An arginine on a target loop, close to a pair of aspartates, marks the charged end of an otherwise largely hydrophobic site. The target is a four-carbon acid sugar kinase N-terminal domain-containing protein from Rhizobiaceae.

Target sequence: MLLGAIADDFTGASDLANTLARGGMSTVQFVGTGRGKTDCEAGVVALKTRSAPVDDAVRQSLEAARWLIE

The starting design is an 89-residue minibinder: QVLSIRIWFEPAGGGERSIELPFPRDKNDKRYNNNALLFRFFNGSLYSDYLADTNDKEEAKKFKKIAKAVAKELRKEGYRVRLRKIEAQ

The two are predicted to dock like this:
């Protein structure tokens, strides 16, 4: 994986994933933090943190970031 | 307006790649939201780019706080984190 991304709503995640795919990256969108590693150049995690409190949004985003990085 | 994202990679064969990624914007749509964190390794550092492109200024400020907090925690875990805002072109 060359690029990991985290979007704070599902529409934004889909838009980013489509943009990355049109830019020539093999792209997979994940709903939440998945367990399966998929061979892809770009992984996009879709969260529902746009309306969440900041502390909860940070927790979920950090969990997703650690998953994308590993 | 077209948002341009330059992405640098550490390819096995050397060199670097950049991709310009246009994002549509409708400044009249109050539900418009294009907030994202991006993570990539380049030159031994973890780049944590963030995009806070929404028609709600409070949501943009909130997302900036989230991006800073995530970068801070990753630094505590031993990553060399370079946090950068992506700007529209």
């Amino acid at each position: 994986m060359l690029l990991g991304a985290i979007a704070d709503d599902f529409t934004g995640a889909s838009d980013l994933a489509n943009t990355l795919a049109r830019g020539g990256m093999s792209t997979v969108q994940f709903v939440g933090t998945g367990r399966g590693k998929t061979d892809c150049e770009a992984g996009v995690v879709a969260l529902k943190t746009r309306s969440a409190p900041v502390d909860d949004a940070v927790r979920q985003s950090l969990e997703a970031a650690r998953w994308l990085i590993e | 307006q077209v948002l341009s994202i330059r992405i640098w990679f550490e390819p096995a064969g050397g060199g670097e790649r950049s991709i310009e990624l246009p994002f549509p914007r409708d400044k009249n749509d109050k539900r418009y939201n294009n907030n994202a964190l991006l993570f990539r390794f380049f030159n031994g550092s973890l780049y944590s780019d963030y995009l806070a492109d929404t028609n709600d200024k409070e949501e943009a400020k909130k997302f900036k706080k989230i991006a800073k907090a995530v970068a801070k925690e990753l630094r505590k875990e031993g990553y060399r984190v370079r946090l950068r805002k992506i700007e529209a072109q």

All structures and outcomes here are computed, and none has been confirmed by experiment.

Initially, the binder's third strand pairs with the target backbone at G4 and I6 and reaches the charged group of target D8, D9 and R50. Its second strand lies against target L16, T19 and L20, while its helix follows the target helix from V54 to I69. Each trial modifies the best design so far, called the parent sequence, and is compared with it.

Trial 1 combines F39N/F41L/F63Y, and predicted binding is weaker. On the third strand, binder F39 pairs with target G4 and rests against target I6 and A65, whereas asparagine holds no steady contact. Binder L41 loses target I69, and the pose shifts. The lost hydrophobic packing probably outweighs a new hydrogen bond from Y63, on the binder helix, to target D8.

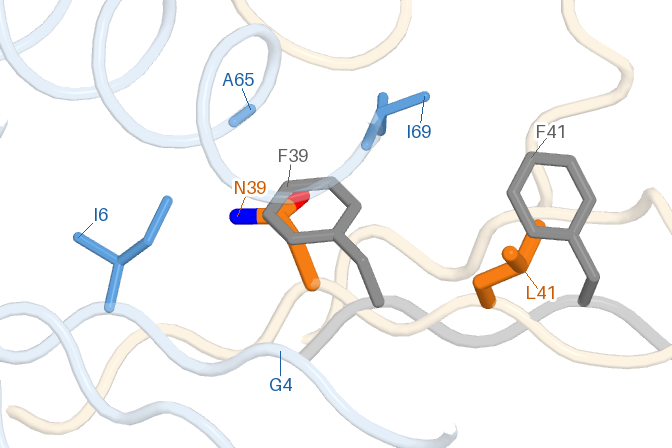
F39N and F41L near target G4, I6, A65 and I69, with old side chains gray, new ones orange and target residues blue. In every panel, a dashed line is a polar contact in that particular model; some don't hold up in repeat predictions, and the text doesn't count them.

Trial 2, A12E/I66V, leaves predicted binding essentially unchanged. Binder loop position 12 has no lasting target contact in either form. On the binder helix, valine reaches target A57 and V58 just as isoleucine does, so this patch seems to tolerate a slightly smaller side chain. The parent sequence stays.

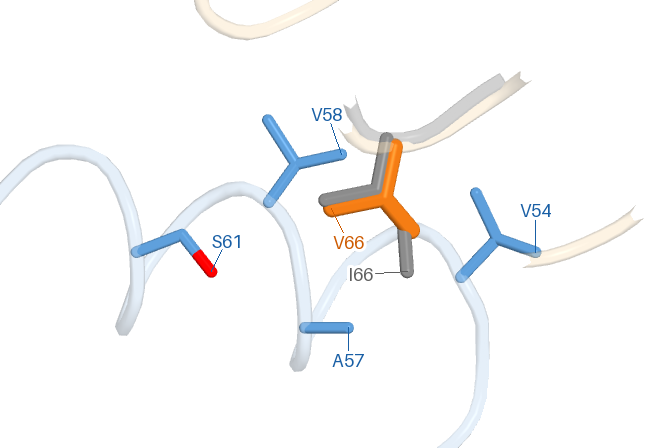
I66V beside target V54, A57, V58 and S61.

With I19N/A36L/I66W in trial 3, predicted binding is reduced. Binder L36 gains packing against target A7 and L16, and binder W66 adds a hydrogen bond to target S61. On the second strand, however, binder N19 only grazes target G23 and M25, which isoleucine covers. Either that polar replacement or the added bulk could be responsible.

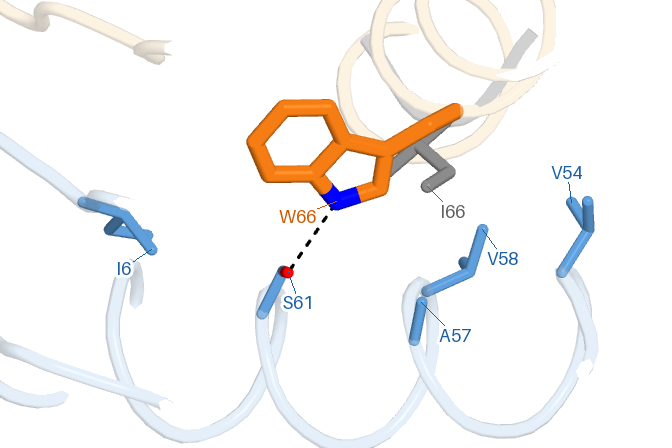
I66W among target I6, V54, A57, V58 and S61.

Trial 4 introduces F23V/N33D, with little change in predicted binding. Valine on the second strand gives up phenylalanine's contacts with target L16 and T19. Aspartate on the third loses asparagine's hydrogen bonds to target D8 and D9, but forms a backbone hydrogen bond with target R50. New contacts elsewhere, including binder P22 against target T19, may compensate. Neither replacement is kept.

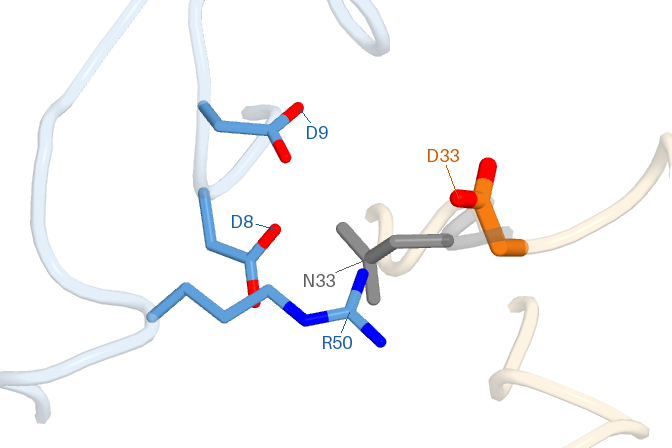
N33D near target D8, D9 and R50.

Trial 5 makes K30Y/N35S, and predicted binding stays about level. Binder loop position 30 engages the target neither before nor after. The shorter serine on the third strand loses the hydrogen bond to target D8, and the salt bridge between binder E59 and target R50 also disappears. Neither interaction appears essential here, and the parent sequence stands.

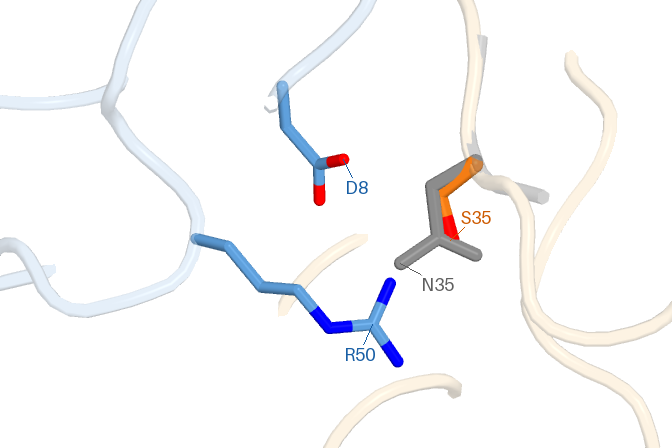
N35S beside target D8 and R50.

In trial 6, F23L/R31D gives stronger predicted binding. Binder L23 keeps target T19 but lets go of target L16, and binder loop position 31 retains its backbone hydrogen bond to target R50. The contacts alone do not explain the gain, although exchanging a positive charge for a negative one near that arginine may help. Both replacements enter the parent sequence.

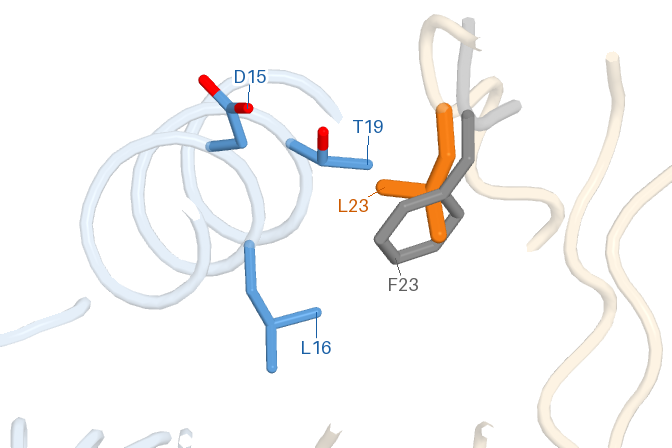
F23L alongside target D15, L16 and T19.

Trial 7 tests I7V/E59W/V70L, and predicted binding weakens. Position 7, on the binder's first strand, has no steady contact either way. On the helix, binder W59 trades the salt bridge with target R50 for packing and a hydrogen bond to target D8, while binder L70 exchanges target V58 for L62. Binder N35 also loses its backbone pairing with target D8, so the larger side chains may disturb the fit.

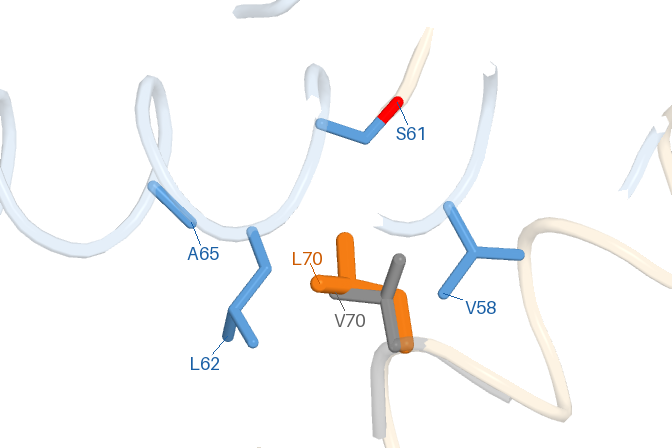
V70L facing target V58, S61, L62 and A65.

After A36N/F39M/E77L in trial 8, predicted binding is much the same. Binder M39 preserves phenylalanine's backbone pairing and packing and also reaches target L68, suggesting that a ring is unnecessary. Binder N36 meets target L16, while L77 on the binder helix still touches target R66 but cannot form a salt bridge. Gains and losses may cancel, and nothing is carried forward.

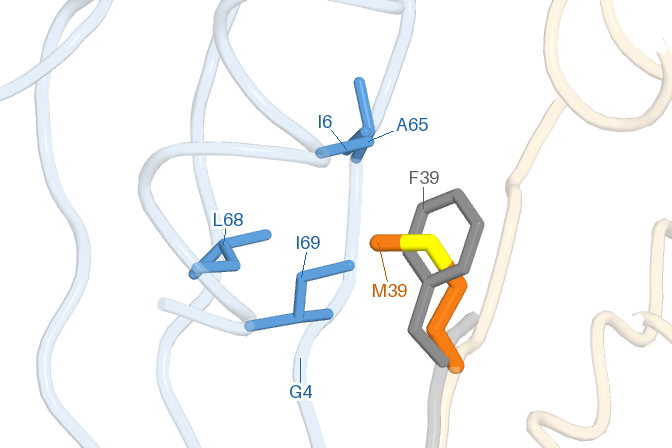
F39M among target G4, I6, A65, L68 and I69.

Trial 9 pairs V70L/L74I on the binder helix and reduces predicted binding. Binder L70 leaves target V58 for L62 and A65, binder I74 loses target L62, and binder F41 slips off target I69. Since both replacements remain hydrophobic, the cost probably lies in how their shapes fit between the helices.

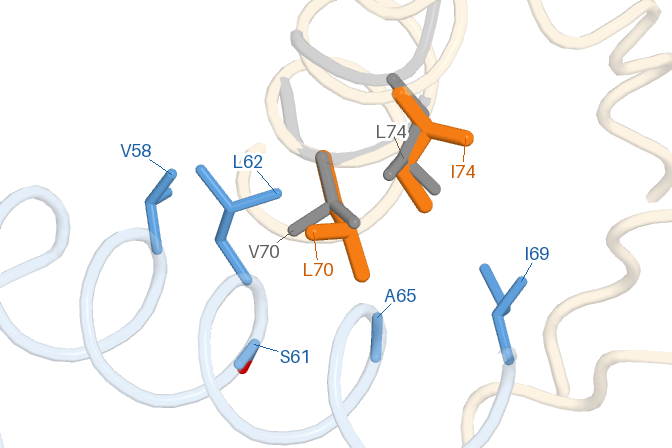
V70L and L74I opposite target V58, S61, L62, A65 and I69.

For trial 10, A36E/V70G, predicted binding is far weaker. Where alanine only brushes target I6, A7 and L16, binder E36 presses a charged side chain against these nonpolar residues. Binder G70 gives up valine's packing on target V58 and S61, and glycine also tends to destabilize helices. Either replacement could be costly, and their effects are not separated.

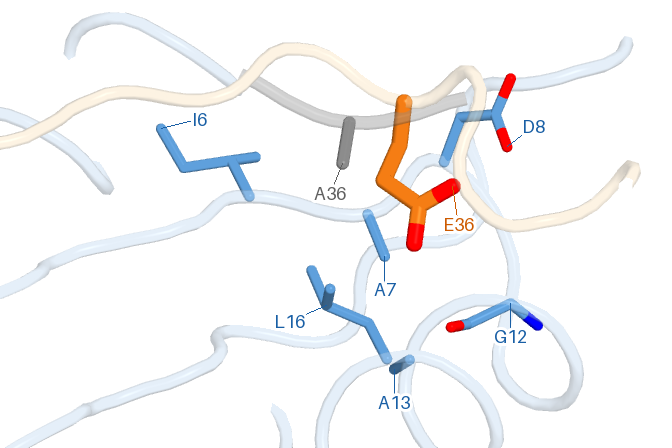
A36E near target I6, A7, D8, G12, A13 and L16.

Trial 11 brings in L23H/N34G/Y79K, and predicted binding is reduced. Binder H23 loses target T19, and K79 in a binder loop scarcely reaches target I69, which tyrosine lies against. Binder position 34 makes only glancing contact in either form, but neighbouring N33 loses its hydrogen bonds to target D8 and D9, perhaps because glycine loosens the strand.

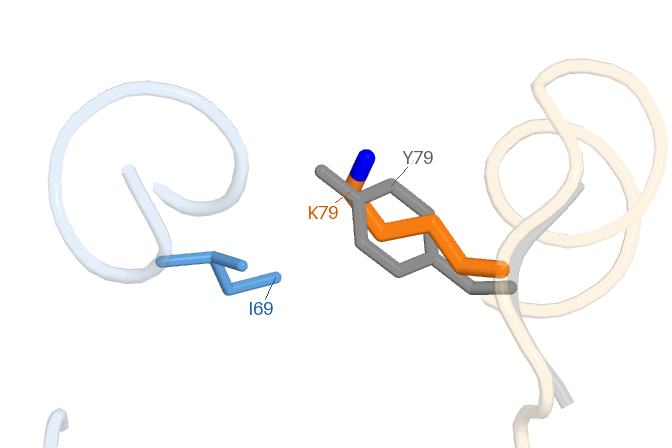
Y79K beside target I69.

Trial 12, L37S/E77Y, yields weaker predicted binding. On the third strand, binder S37 keeps the backbone hydrogen bond to target I6 but lacks leucine's packing against it. Binder Y77 abandons the salt bridge with target R66 and lies against target I69. Because binder E73 takes over that bridge, the missing hydrophobic side chain on the strand is a plausible cause.

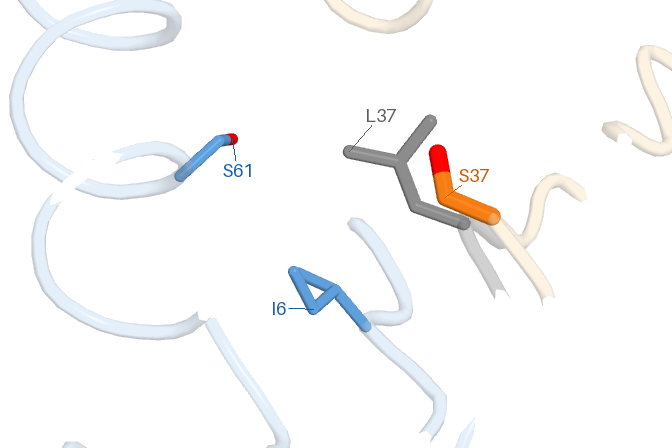
L37S near target I6 and S61.

With S4R/N35H/L38I in trial 13, predicted binding is improved. Binder position 4, on the first strand, still has no steady contact. Binder H35 hydrogen-bonds to target D8 as asparagine does, though without the backbone pairing, and binder I38 keeps target L3. The gain may be indirect, as binder P22 forms a backbone hydrogen bond to target T19, and binder L23 and V70 reach target D15 and L62, respectively. All three replacements are carried forward.

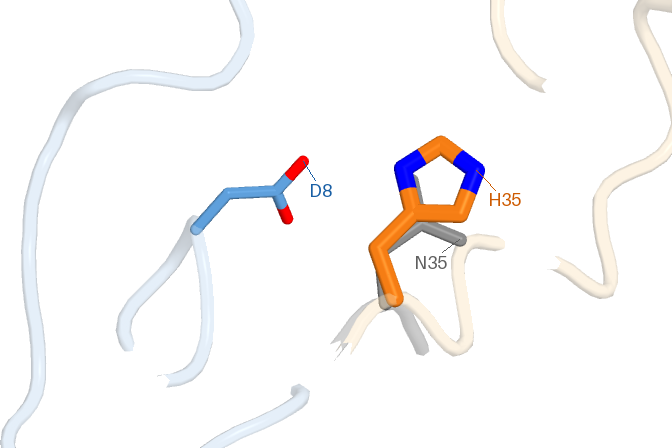
N35H next to target D8.

Trial 14 applies L21F/F39Y, and predicted binding is weaker. On the second strand, binder F21 adds target L16 to leucine's contacts with target T19 and L20. Binder Y39 retains the contacts with target G4, I6 and A65. Nothing in these contacts accounts for the decline, though crowding or a hydroxyl in nonpolar surroundings could contribute.

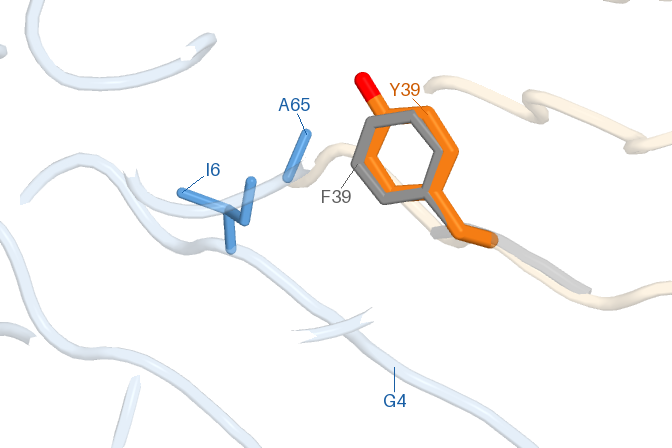
F39Y beside target G4, I6 and A65.

In trial 15, L37I/F39V strengthens predicted binding. Both binder positions keep their backbone hydrogen bonds, and binder I37 still rests on target I6. Binder V39 now sits against target G4, L68 and I69 instead of I6 and A65. Beta-branched side chains favor strand geometry, so the pair may steady this edge of the sheet. Both join the parent sequence.

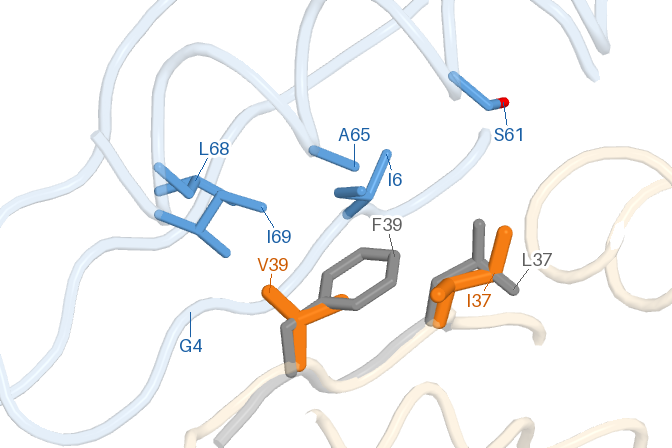
L37I and F39V among target G4, I6, S61, A65, L68 and I69.

Trial 16 combines F9M/P24Y, and predicted binding is sharply reduced. On the first strand, binder M9 keeps target L2 and M25 and adds L3. On the second, binder Y24 loses proline's contact with target D15, binder L23 loses target D15 and L16, and the hydrogen bond from binder P22 to target T19 goes too. Proline may hold this stretch in shape, though its role is not isolated.

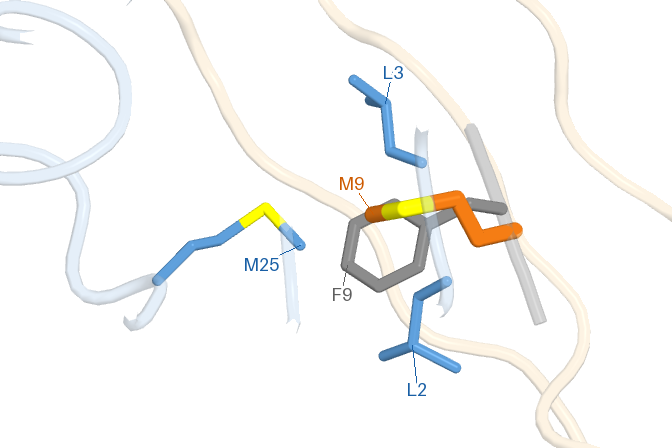
F9M near target L2, L3 and M25.

Trial 17, N33H/V70L, leaves predicted binding about where it is. Binder H33 hydrogen-bonds to target D9 and R50 in place of D8, and binder L70 loses target V58 while keeping S61 and L62. Leucine at this helix position is thus tolerable in some combinations. The parent sequence is retained.

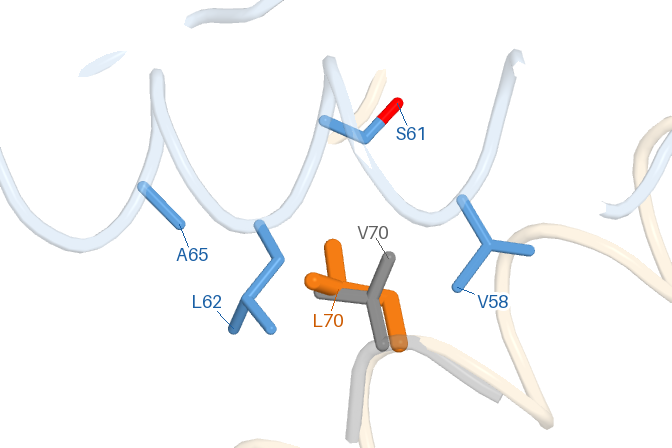
V70L opposite target V58, S61, L62 and A65.

With H35R/I37W/V39W in trial 18, predicted binding is much weaker. Binder R35 forms a salt bridge with target D8 but comes close to the like-charged target R50. The tryptophans keep the backbone pairing and add target A65 and M1, yet binder I7, P22 and L23 lose interactions elsewhere. Charge repulsion and excess bulk may together unsettle the wider interface.

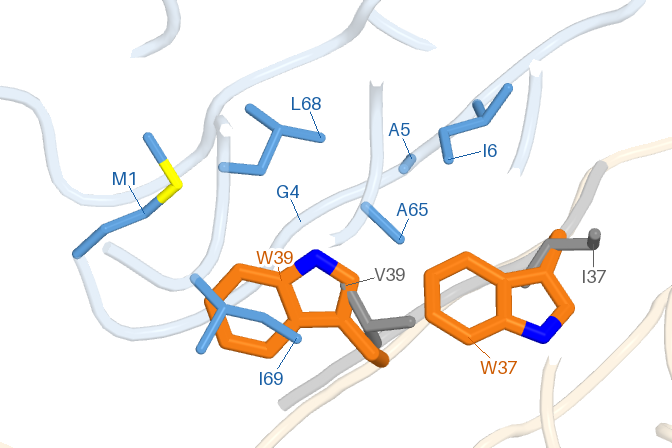
I37W and V39W among target M1, G4, A5, I6, A65, L68 and I69.

Trial 19 makes E10F/L23K, and predicted binding is greatly reduced. Binder loop position 10 loses only a faint contact with target L2. Binder K23, however, keeps none of leucine's packing against target D15, L16 and T19. Lysine probably suits this partly nonpolar surface poorly, despite the nearby aspartate.

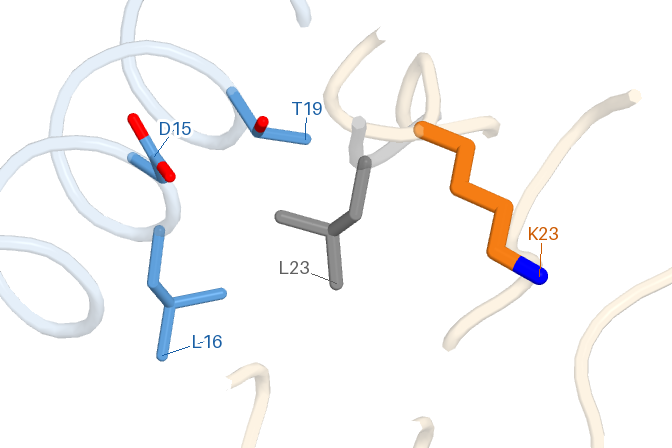
L23K alongside target D15, L16 and T19.

The best design overall comes from trial 15 and carries S4R/F23L/R31D/N35H/L37I/L38I/F39V. Its predicted binding is far stronger than that of the starting design, and its interface is modelled with confidence.

Final sequence: QVLRIRIWFEPAGGGERSIELPLPRDKNDKDYNNHAIIVRFFNGSLYSDYLADTNDKEEAKKFKKIAKAVAKELRKEGYRVRLRKIEAQ

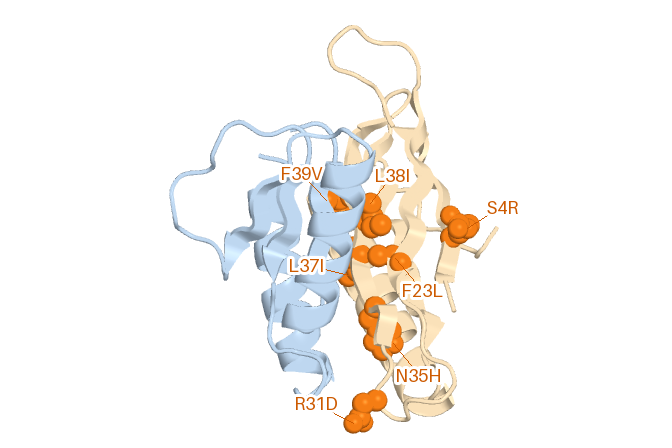
The whole final complex, with the target pale blue, the binder pale orange and side chains that differ from the start shown as orange spheres.

The predictions favor a binder strand that pairs with target G4 and I6 and carries moderately sized hydrophobic residues, best represented by binder I37, I38 and V39. Along the second strand, they favor binder I19, L21 and L23 against the target surface from D15 to M25, with binder P22 and P24 retained. On the binder helix, I66, V70 and L74 supply aliphatic packing, and E77 pairs with target R66. At the charged end, the favored design places binder D31 and E59 near target R50, and polar binder N33 and H35 near target D8, although those last two positions tolerate some variation.

Because the replacements come in groups, the warnings are inferences. The predictions argue against small polar residues or tryptophan at binder positions 37 and 39, lysine or histidine at 23, and loss of the proline at 24. They also disfavor arginine at binder position 35, glutamate at 36 and glycine at 70. Across this site, they favor compact side chains that let both the strands and the helix stay seated over bulky ones that add contact at a single spot.